Nanobody variants against ribosome-binding factor RbfA

The target is 30S ribosome-binding factor RbfA from Aquificota.

Target sequence: MARRSHKSEKVNEAIKRALSEIFLEELPPEAGNMITVLRVDTAKDLSKAEVYISSLKDTEKIVEELNQKSGYIRYLLGQKIKIRKLPELHFIHVPELPL

Starting nanobody, numbered sequentially along the chain: AVQLQASGGGFVQPGGSLRLSCAASGFTVSNYAMGWFRQAPGKEREFVSAISLILGITYYADSVKGRFTISRDNSKNTVYLQMNSLRAEDTATYYCARSKRGIRLGPNLRDNVDVWGQGTQVTVSS

The two are predicted to dock like this:
Amino acid sequence: MARRSHKSEKVNEAIKRALSEIFLEELPPEAGNMITVLRVDTAKDLSKAEVYISSLKDTEKIVEELNQKSGYIRYLLGQKIKIRKLPELHFIHVPELPL
Amino acid sequence: AVQLQASGGGFVQPGGSLRLSCAASGFTVSNYAMGWFRQAPGKEREFVSAISLILGITYYADSVKGRFTISRDNSKNTVYLQMNSLRAEDTATYYCARSKRGIRLGPNLRDNVDVWGQGTQVTVSS
């Protein structure tokens, strides 16, 4: 907490919330899988954001697809939040946790 | 002009197969969620299938699940519906559709449709 600016944490949470909404619409629970946004780490200059992704299945393949479409996902993000600068998105695979 | 041209309908016996095509012009299909709907005479237009924008996830109405397959060929700017094990109740005019918002998908895609194709008739009779 003391290591991050209050502004940086607000940006990370706004991006996390908005991306979670986008992915819920893309992969609703009845599809038998779920995308979870675990953490967002945005650079101080807002140039880039690292987005940590988990899912119930096929997380590595999902993350590959998300990175291929990252420009479009960034566009959708811009329609949901208003921040000073909209970062480039890089999605990072986190393996499924055991039950 | 943005247009969707559905084709591939026809007459087929029960148990038969047809493949519908939906050629898009004026936009790129990979930038939108795309779907198929159908309408039998005297009934409301109902959801059949959709393919999501980002991940290409496919959705099906329960009545067609396991028999129909939606797919997308971005190089031809075309969406397909492969219909197998056809039944009399599948008789309808089939319409392809583009989503208003590009990512909102599911069985209620109808409320999000901003472009409808003209439709192609599928008739299944013995």
């Amino acid at each position: 907490m003391a290591r991050r600016s209050h502004k940086s944490e607000k940006v990370n949470e706004a991006i996390k919330r908005a991306l979670s909404e986008i992915f819920l619409e893309e992969l609703p629970p009845e599809a038998g899988n779920m995308i979870t946004v675990l953490r967002v780490d945005t650079a101080k200059d807002l140039s880039k954001a690292e987005v940590y992704i988990s899912s119930l299945k096929d997380t590595e393949k999902i993350v590959e697809e998300l990175n291929q479409k990252s420009g479009y996902i960034r566009y959708l993000l811009g329609q949901k939040i208003k921040i000073r600068k909209l970062p480039e998105l890089h999605f990072i695979h986190v393996p499924e946790l055991p039950l | 002009a943005v247009q969707l041209q559905a084709s591939g309908g026809g007459f087929v016996q029960p148990g038969g197969s047809l493949r519908l095509s939906c050629a898009a012009s004026g936009f790129t299909v990979s930038n939108y969620a795309m779907g198929w709907f159908r309408q039998a005479p005297g009934k409301e237009r109902e959801f059949v299938s959709a393919i999501s924008l980002i991940l290409g996830i496919t959705y099906y109405a329960d009545s067609v699940k396991g028999r129909f397959t939606i797919s997308r060929d971005n190089s031809k700017n075309t969406v397909y519906l492969q219909m197998n094990s056809l039944r009399a109740e599948d008789t309808a005019t089939y319409y392809c559709a583009r989503s208003k918002r590009g990512i909102r998908l599911g069985p209620n895609l109808r409320d999000n449709v901003d472009v409808w194709g003209q439709g192609t008739q599928v008739t299944v009779s013995s």

All structures and binding outcomes here are computational estimates, and none has been measured.

Step 1. L55N, in the binder's CDR2, is predicted to be damaging. Leu55 lies against target Glu26, Ile62 and Glu65, and its backbone hydrogen-bonds to Glu26. The asparagine variant cannot be placed reliably, but a polar amide is probably a poor substitute beside the hydrophobic Ile62. The starting design remains the parent sequence, the best so far, on which mutations are made.

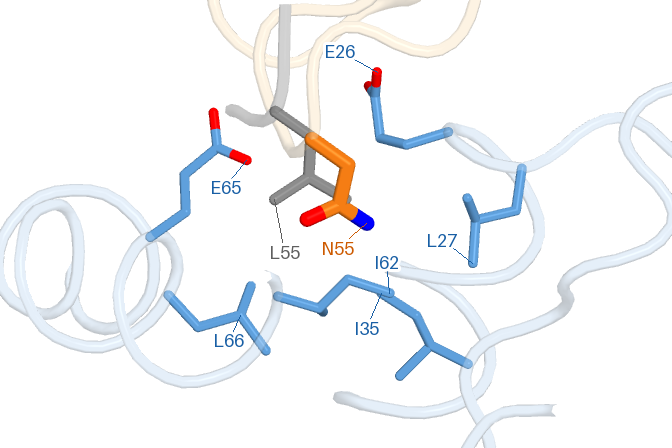
L55N near target Glu26, Ile62 and Glu65, with the old side chain gray, the new one orange and target residues blue. Here and below, any dashes link polar atoms that lie close in one sampled model; the text counts only contacts that most of the models share.

Step 2. I103K, in CDR3, scores far above the parent sequence and is carried forward. Ile103 has no stable target contact, and Lys103 only grazes target Glu25. A positive charge may suit this acidic stretch, though that contact alone hardly explains the gain. Elsewhere, binder Asn31, Ile54 and Leu55 gain packing against target Tyr72, Phe23 and Ile35, respectively. Binder Leu55 leaves target Glu65, Ile57 leaves target Leu27, and Tyr59 loses its hydrogen bond to the target's Glu26 backbone.

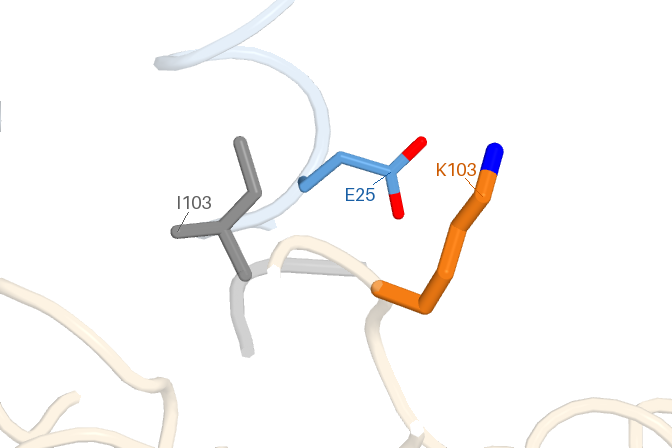
I103K beside target Glu25, with the old binder laid onto the new pose.

Step 3. R104M, in CDR3, is predicted to weaken binding greatly and is dropped. In the parent sequence, Arg104 hydrogen-bonds to the backbone of target Leu24 and Leu27, and holds target Glu25 through packing, a salt bridge and a backbone hydrogen bond. Methionine's side chain has neither the charge nor the donors for that network, which may be why no dependable complex emerges.

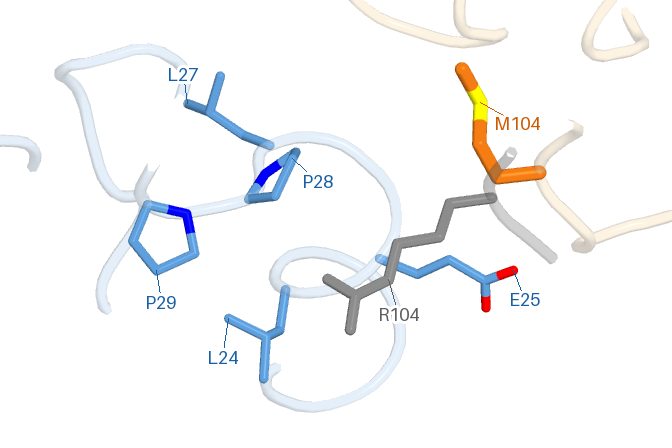
R104M with target Leu24, Glu25 and Leu27.

Step 4. I54K, in CDR2, is predicted to be severely damaging, so isoleucine stays. Ile54 nestles against target Phe23, Glu26 and Ile73, with its backbone hydrogen-bonded to Glu26 and Lys69. The lysine variant has no trustworthy placement. Burying a charge among hydrophobic residues, close to the target's own Lys69, is the likely cost.

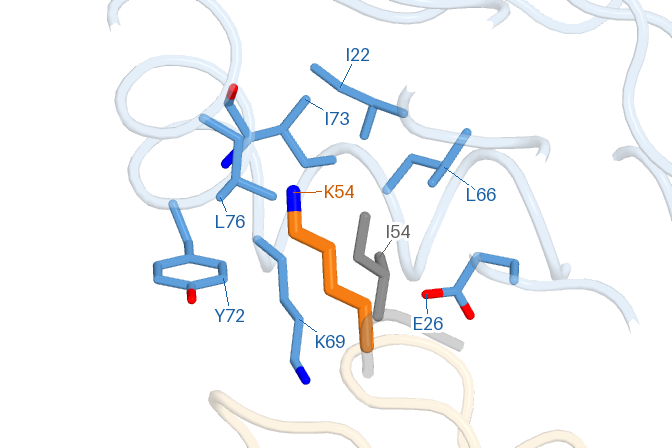
I54K laid onto the earlier design's pose, among target Glu26, Lys69, Tyr72 and Ile73.

Step 5. S52Y in CDR2 and R104Y in CDR3 together score far below the parent sequence, and neither is kept. Binder Ser52 sits against target Glu26 and hydrogen-bonds to it, while Arg104 pairs with target Glu25. The variant's placement is uncertain. A ring could crowd the serine's site or fail to replace the arginine's charge, and this step cannot separate the two.

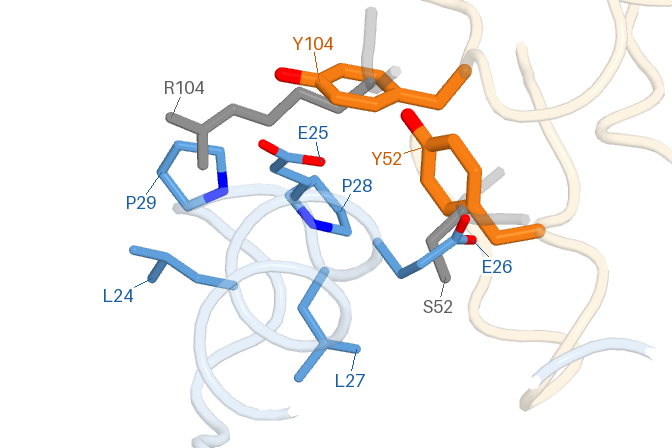
S52Y and R104Y with target Leu24 through Pro29.

Step 6. N31V, in CDR1, scores below the parent sequence and is set aside. Valine keeps both of asparagine's contacts with target Tyr72, the packing and the backbone hydrogen bond. The differences appear in CDR2, where Ile54 trades target Phe23 for Leu76 and Leu55 loses target Ile35. The cost may therefore be indirect, since the contacts at position 31 do not account for it.

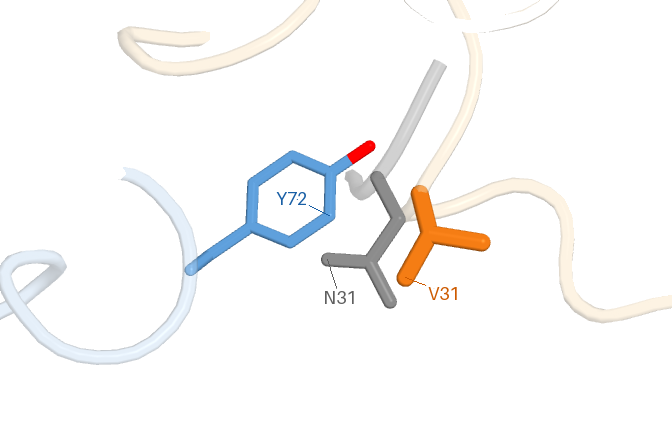
N31V beside target Tyr72.

Step 7. With L53A in CDR2 and R101I in CDR3, binding is predicted to strengthen greatly, and both join I103K in the parent sequence. Arg101 hydrogen-bonds to target Tyr72 and leans on Tyr75, whereas Ile101 lies across Tyr72, Tyr75 and Leu76, a helix face that should suit a nonpolar side chain. Ala53 keeps leucine's backbone hydrogen bond to target Glu26 but loses the one to Lys69. Nearby, binder Ile54 exchanges target Phe23 for Tyr72, Leu55 regains target Glu65, and Ile57 reaches target Glu26. The smaller alanine may let CDR2 settle differently, but neither mutation can be credited alone.

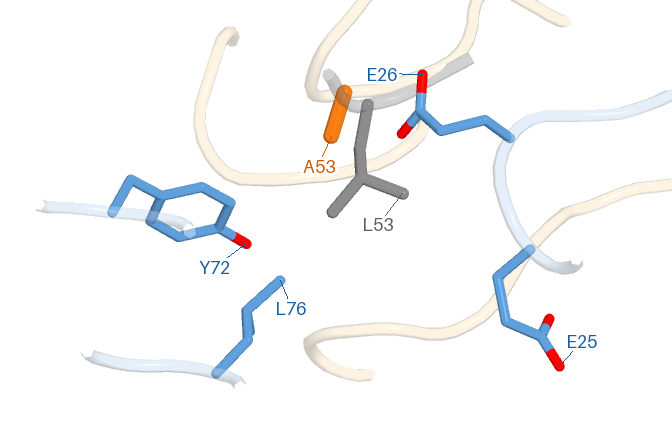
L53A with target Glu25, Glu26, Tyr72 and Leu76.

Step 8. I54M is predicted to be tolerated, scoring about level with the parent sequence, which stays unchanged. Methionine retains target Glu26 and Ile73 and swaps Lys69 and Tyr72 for Phe23 and Leu66. Binder Ala53 and Leu55 pick up target Tyr72 and Leu27, respectively, and Lys103 forms a salt bridge with target Glu25. Against that, binder Ser52 lets go of target Glu26, and Asn31 loses its backbone hydrogen bond to target Tyr72. The gains and losses appear to cancel.

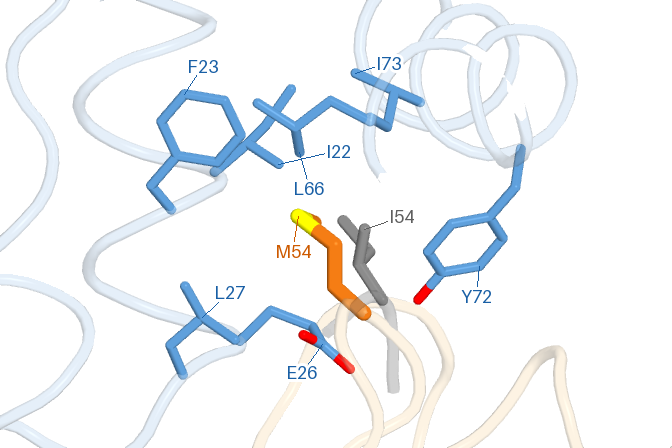
I54M among target Phe23, Glu26, Leu66, Tyr72 and Ile73.

Step 9. N31F is predicted to weaken binding and is discarded. Phenylalanine makes the same packing contact and backbone hydrogen bond with target Tyr72 as asparagine, so the ring finds no new partner. Meanwhile, binder Arg104 loses its hydrogen bonds to the backbone of target Leu24 and Leu27. As with valine, a hydrophobic residue here seems to unsettle another loop.

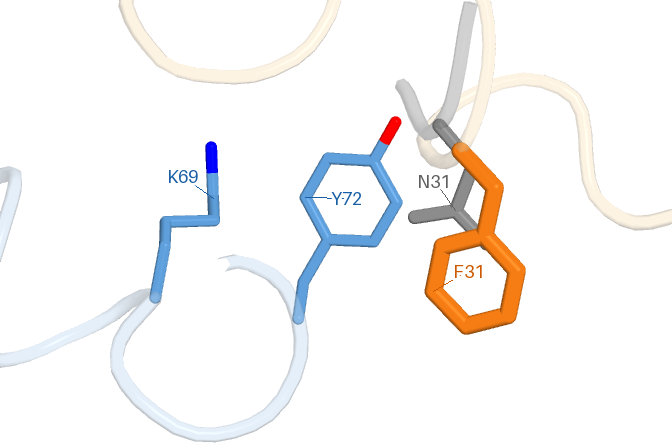
N31F near target Lys69 and Tyr72.

Step 10. Combining S30D in CDR1 with L55Y in CDR2 scores far below the parent sequence, and both are dropped. Asp30 preserves serine's backbone hydrogen bond to target Lys69 without adding a salt bridge. Tyr55 keeps the backbone bond to target Glu26 and the contact with Leu66, but leaves Ile62 and Glu65 to rest on Phe23, Glu26 and Ile35. The larger, more polar ring may fit less well than leucine, although either mutation could be responsible.

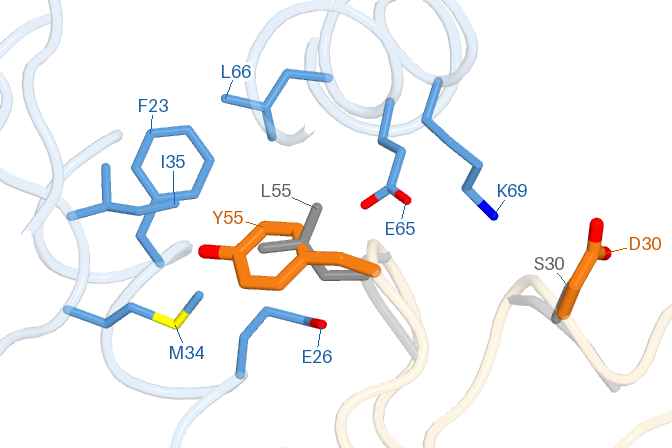
S30D and L55Y with target Phe23, Glu26, Ile35, Leu66 and Lys69.

Step 11. R104E is predicted to be highly damaging and is not kept. Glutamate still touches target Glu25, but arginine's salt bridge and hydrogen bonds are gone, and a negative charge now sits near target Glu26. Repulsion probably compounds the loss. CDR2 shifts too: Ser52 and Ile57 stop packing against target Glu26 and Ala53 loses its backbone bond to it, while Leu55 and Ile57 gain packing against target Glu26 and Leu27, respectively.

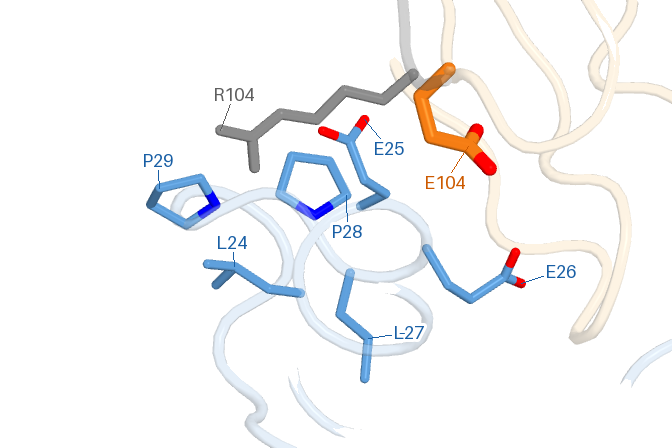
R104E with target Leu24, Glu25, Glu26 and Leu27.

Step 12. N31D is predicted to be neutral, and the parent sequence keeps asparagine. Aspartate reproduces the packing and backbone hydrogen bond with target Tyr72, and the only loss is binder Leu55's contact with target Glu65. Taken with the valine and phenylalanine variants, this suggests that position 31 prefers a small polar side chain.

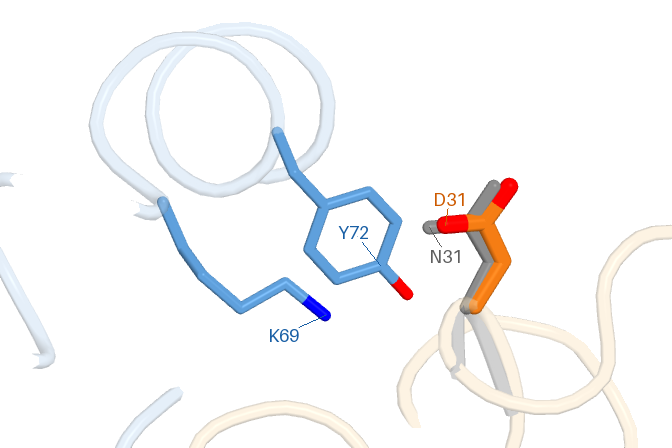
N31D near target Lys69 and Tyr72.

Step 13. I54W paired with R104N is predicted to weaken binding sharply, and the pair is rejected. Ile54 fits among target Glu26, Lys69, Tyr72 and Ile73, while Arg104 grips target Glu25 and the neighbouring backbone. The variant's complex is too uncertain to give new contacts. Tryptophan may be too bulky, and the short, neutral asparagine may fail to stand in for arginine, but their shares are unknown.

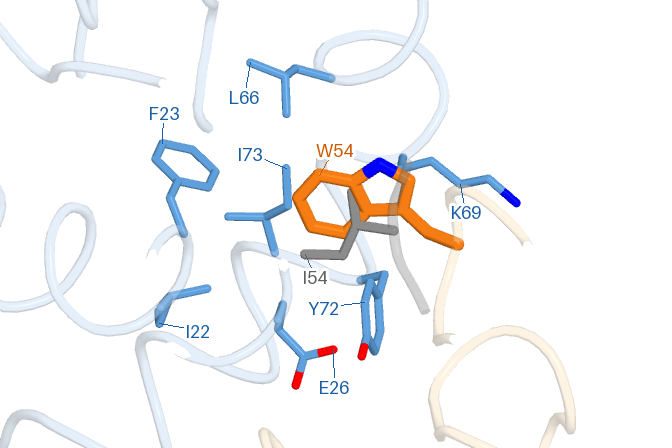
I54W among target Phe23, Glu26, Lys69, Tyr72 and Ile73.

Step 14. Y59D in CDR2, together with K103P in CDR3, scores far below the parent sequence and goes no further. Tyr59 rests on target Pro28 and Pro29, and Lys103 just brushes target Glu25. No reliable arrangement is found for the variant. Aspartate removes an aromatic surface, proline restricts the loop's backbone, and both make the binder more negative near an acidic patch. Any of these could contribute.

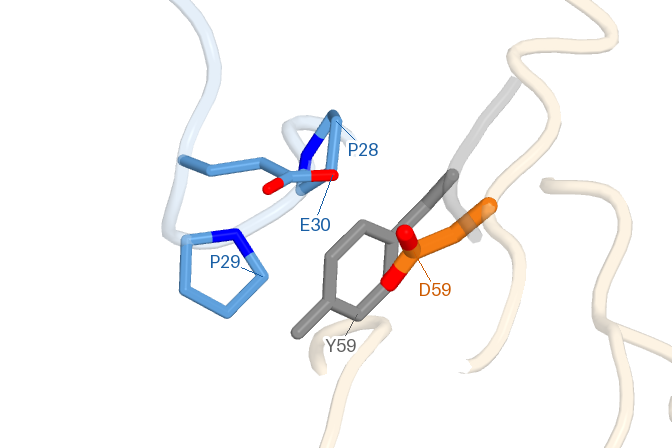
Y59D beside target Pro28, Pro29 and Glu30.

Step 15. R104M, now made on the parent sequence carrying Ala53 and Ile101, is predicted to be damaging, though less so than in step 3. This time the complex can be modelled, and methionine only skims target Glu25, Glu26 and Pro28. Arginine's salt bridge and hydrogen bonds disappear, and binder Ile57 loses target Glu26. A long side chain alone appears insufficient, and arginine stays.

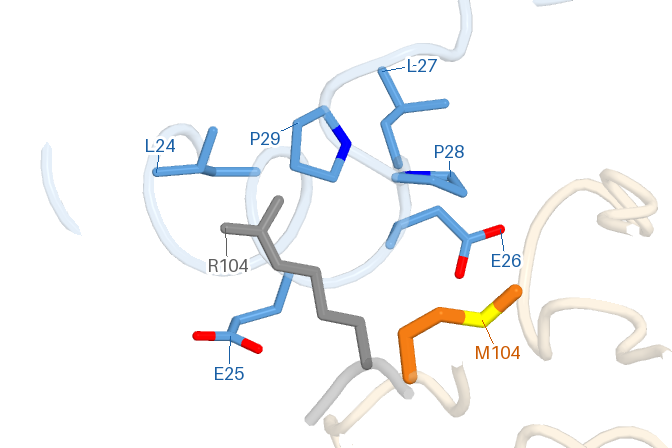
R104M with target Glu25, Glu26 and Pro28.

Step 16. S52H scores below the parent sequence and is left behind. Histidine lies against target Pro28, giving up serine's hydrogen bond and packing with Glu26. Binder Ala53, Ile54 and Leu55 all lose their backbone hydrogen bonds to that glutamate too. New contacts from binder Asn31, Ala53 and Ile54 to target Lys69, Tyr72 and Phe23, respectively, apparently do not compensate. The small serine probably allows CDR2 to close around Glu26.

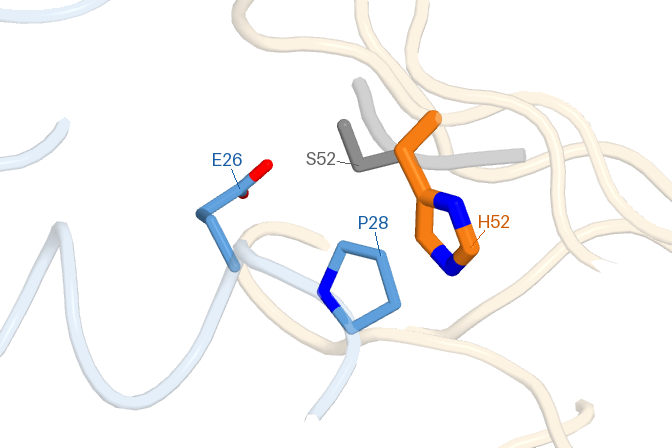
S52H with target Glu26 and Pro28.

Step 17. I54K, repeated on the current parent sequence, is again predicted to weaken binding greatly and is dropped. Ile54 now contacts target Glu26, Lys69, Tyr72 and Ile73, and the lysine variant once more cannot be positioned with confidence. Since the similarly long and flexible methionine is tolerated, charge is a likelier problem than length.

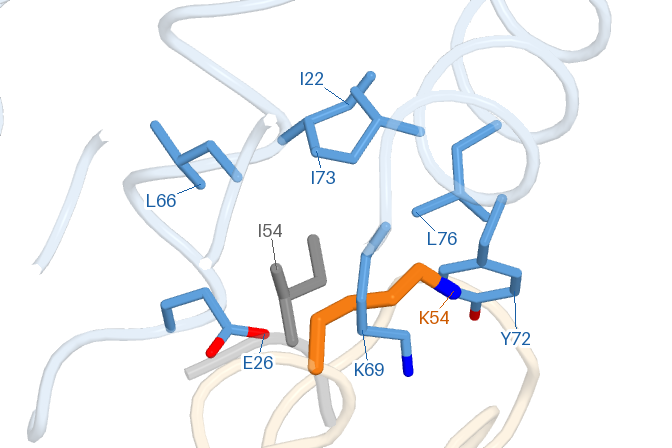
I54K laid onto the earlier design's pose, with target Glu26, Lys69, Tyr72 and Ile73.

Step 18. G102H, in CDR3, is predicted to be damaging, so glycine remains. Gly102 makes only glancing contact with target Glu25, Tyr72 and Leu76, whereas histidine packs against Leu76 and Lys80. The added contacts do not explain the decline. The loop may need glycine's small size or backbone freedom.

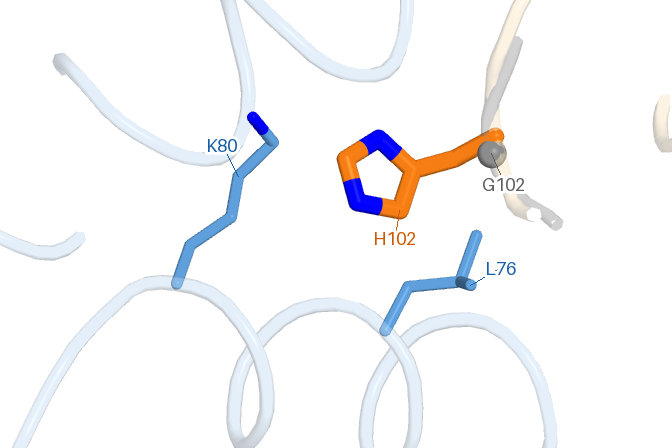
G102H beside target Leu76 and Lys80.

Step 19. Y59I with R104I scores far below the parent sequence, and neither is adopted. Ile59 keeps target Pro28 but exchanges Pro29 for Glu30. Ile104 merely rests against target Glu26, in place of arginine's whole polar network. Binder Leu55 and Ile57 also lose target Ile62 and Glu26, respectively. The single mutations at 104 make the missing arginine a likely contributor, while the effect of Y59I is unresolved.

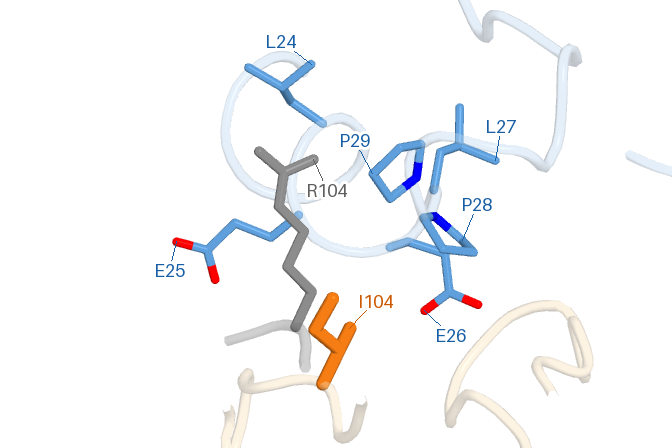
R104I with target Leu24, Glu25, Glu26 and Leu27.

The best design overall is the one from step 7, carrying L53A, R101I and I103K. It scores far above the starting nanobody, and its interface is predicted with confidence.

Final sequence: AVQLQASGGGFVQPGGSLRLSCAASGFTVSNYAMGWFRQAPGKEREFVSAISAILGITYYADSVKGRFTISRDNSKNTVYLQMNSLRAEDTATYYCARSKIGKRLGPNLRDNVDVWGQGTQVTVSS

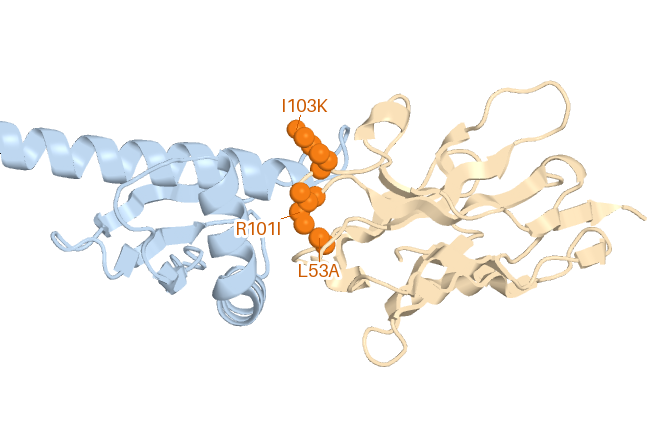
The whole final complex, with the target pale blue, the binder pale orange and the side chains that differ from the start as orange spheres.

Against this target, the predictions favor a CDR2 that wraps around target Glu26, using a small hydrogen-bonding serine at 52 and the backbone of residues 53 to 55. They favor nonpolar side chains facing the target's helices: isoleucine or methionine at 54 and leucine at 55. In CDR3 they favor arginine at 104, which engages target Glu25 and the backbone of Leu24 and Leu27, with lysine over isoleucine at 103 and glycine over histidine at 102. Binder Ile101, covering target Tyr72, Tyr75 and Leu76, is supported as a pair with Ala53. Position 31 does best with asparagine or aspartate, and binder Tyr59 covers target Pro28 and Pro29, though it is never varied alone.

The predictions argue against replacing Arg104, especially with an acid, and against lysine at 54, asparagine at 55, a ring at 52 or a hydrophobic residue at 31.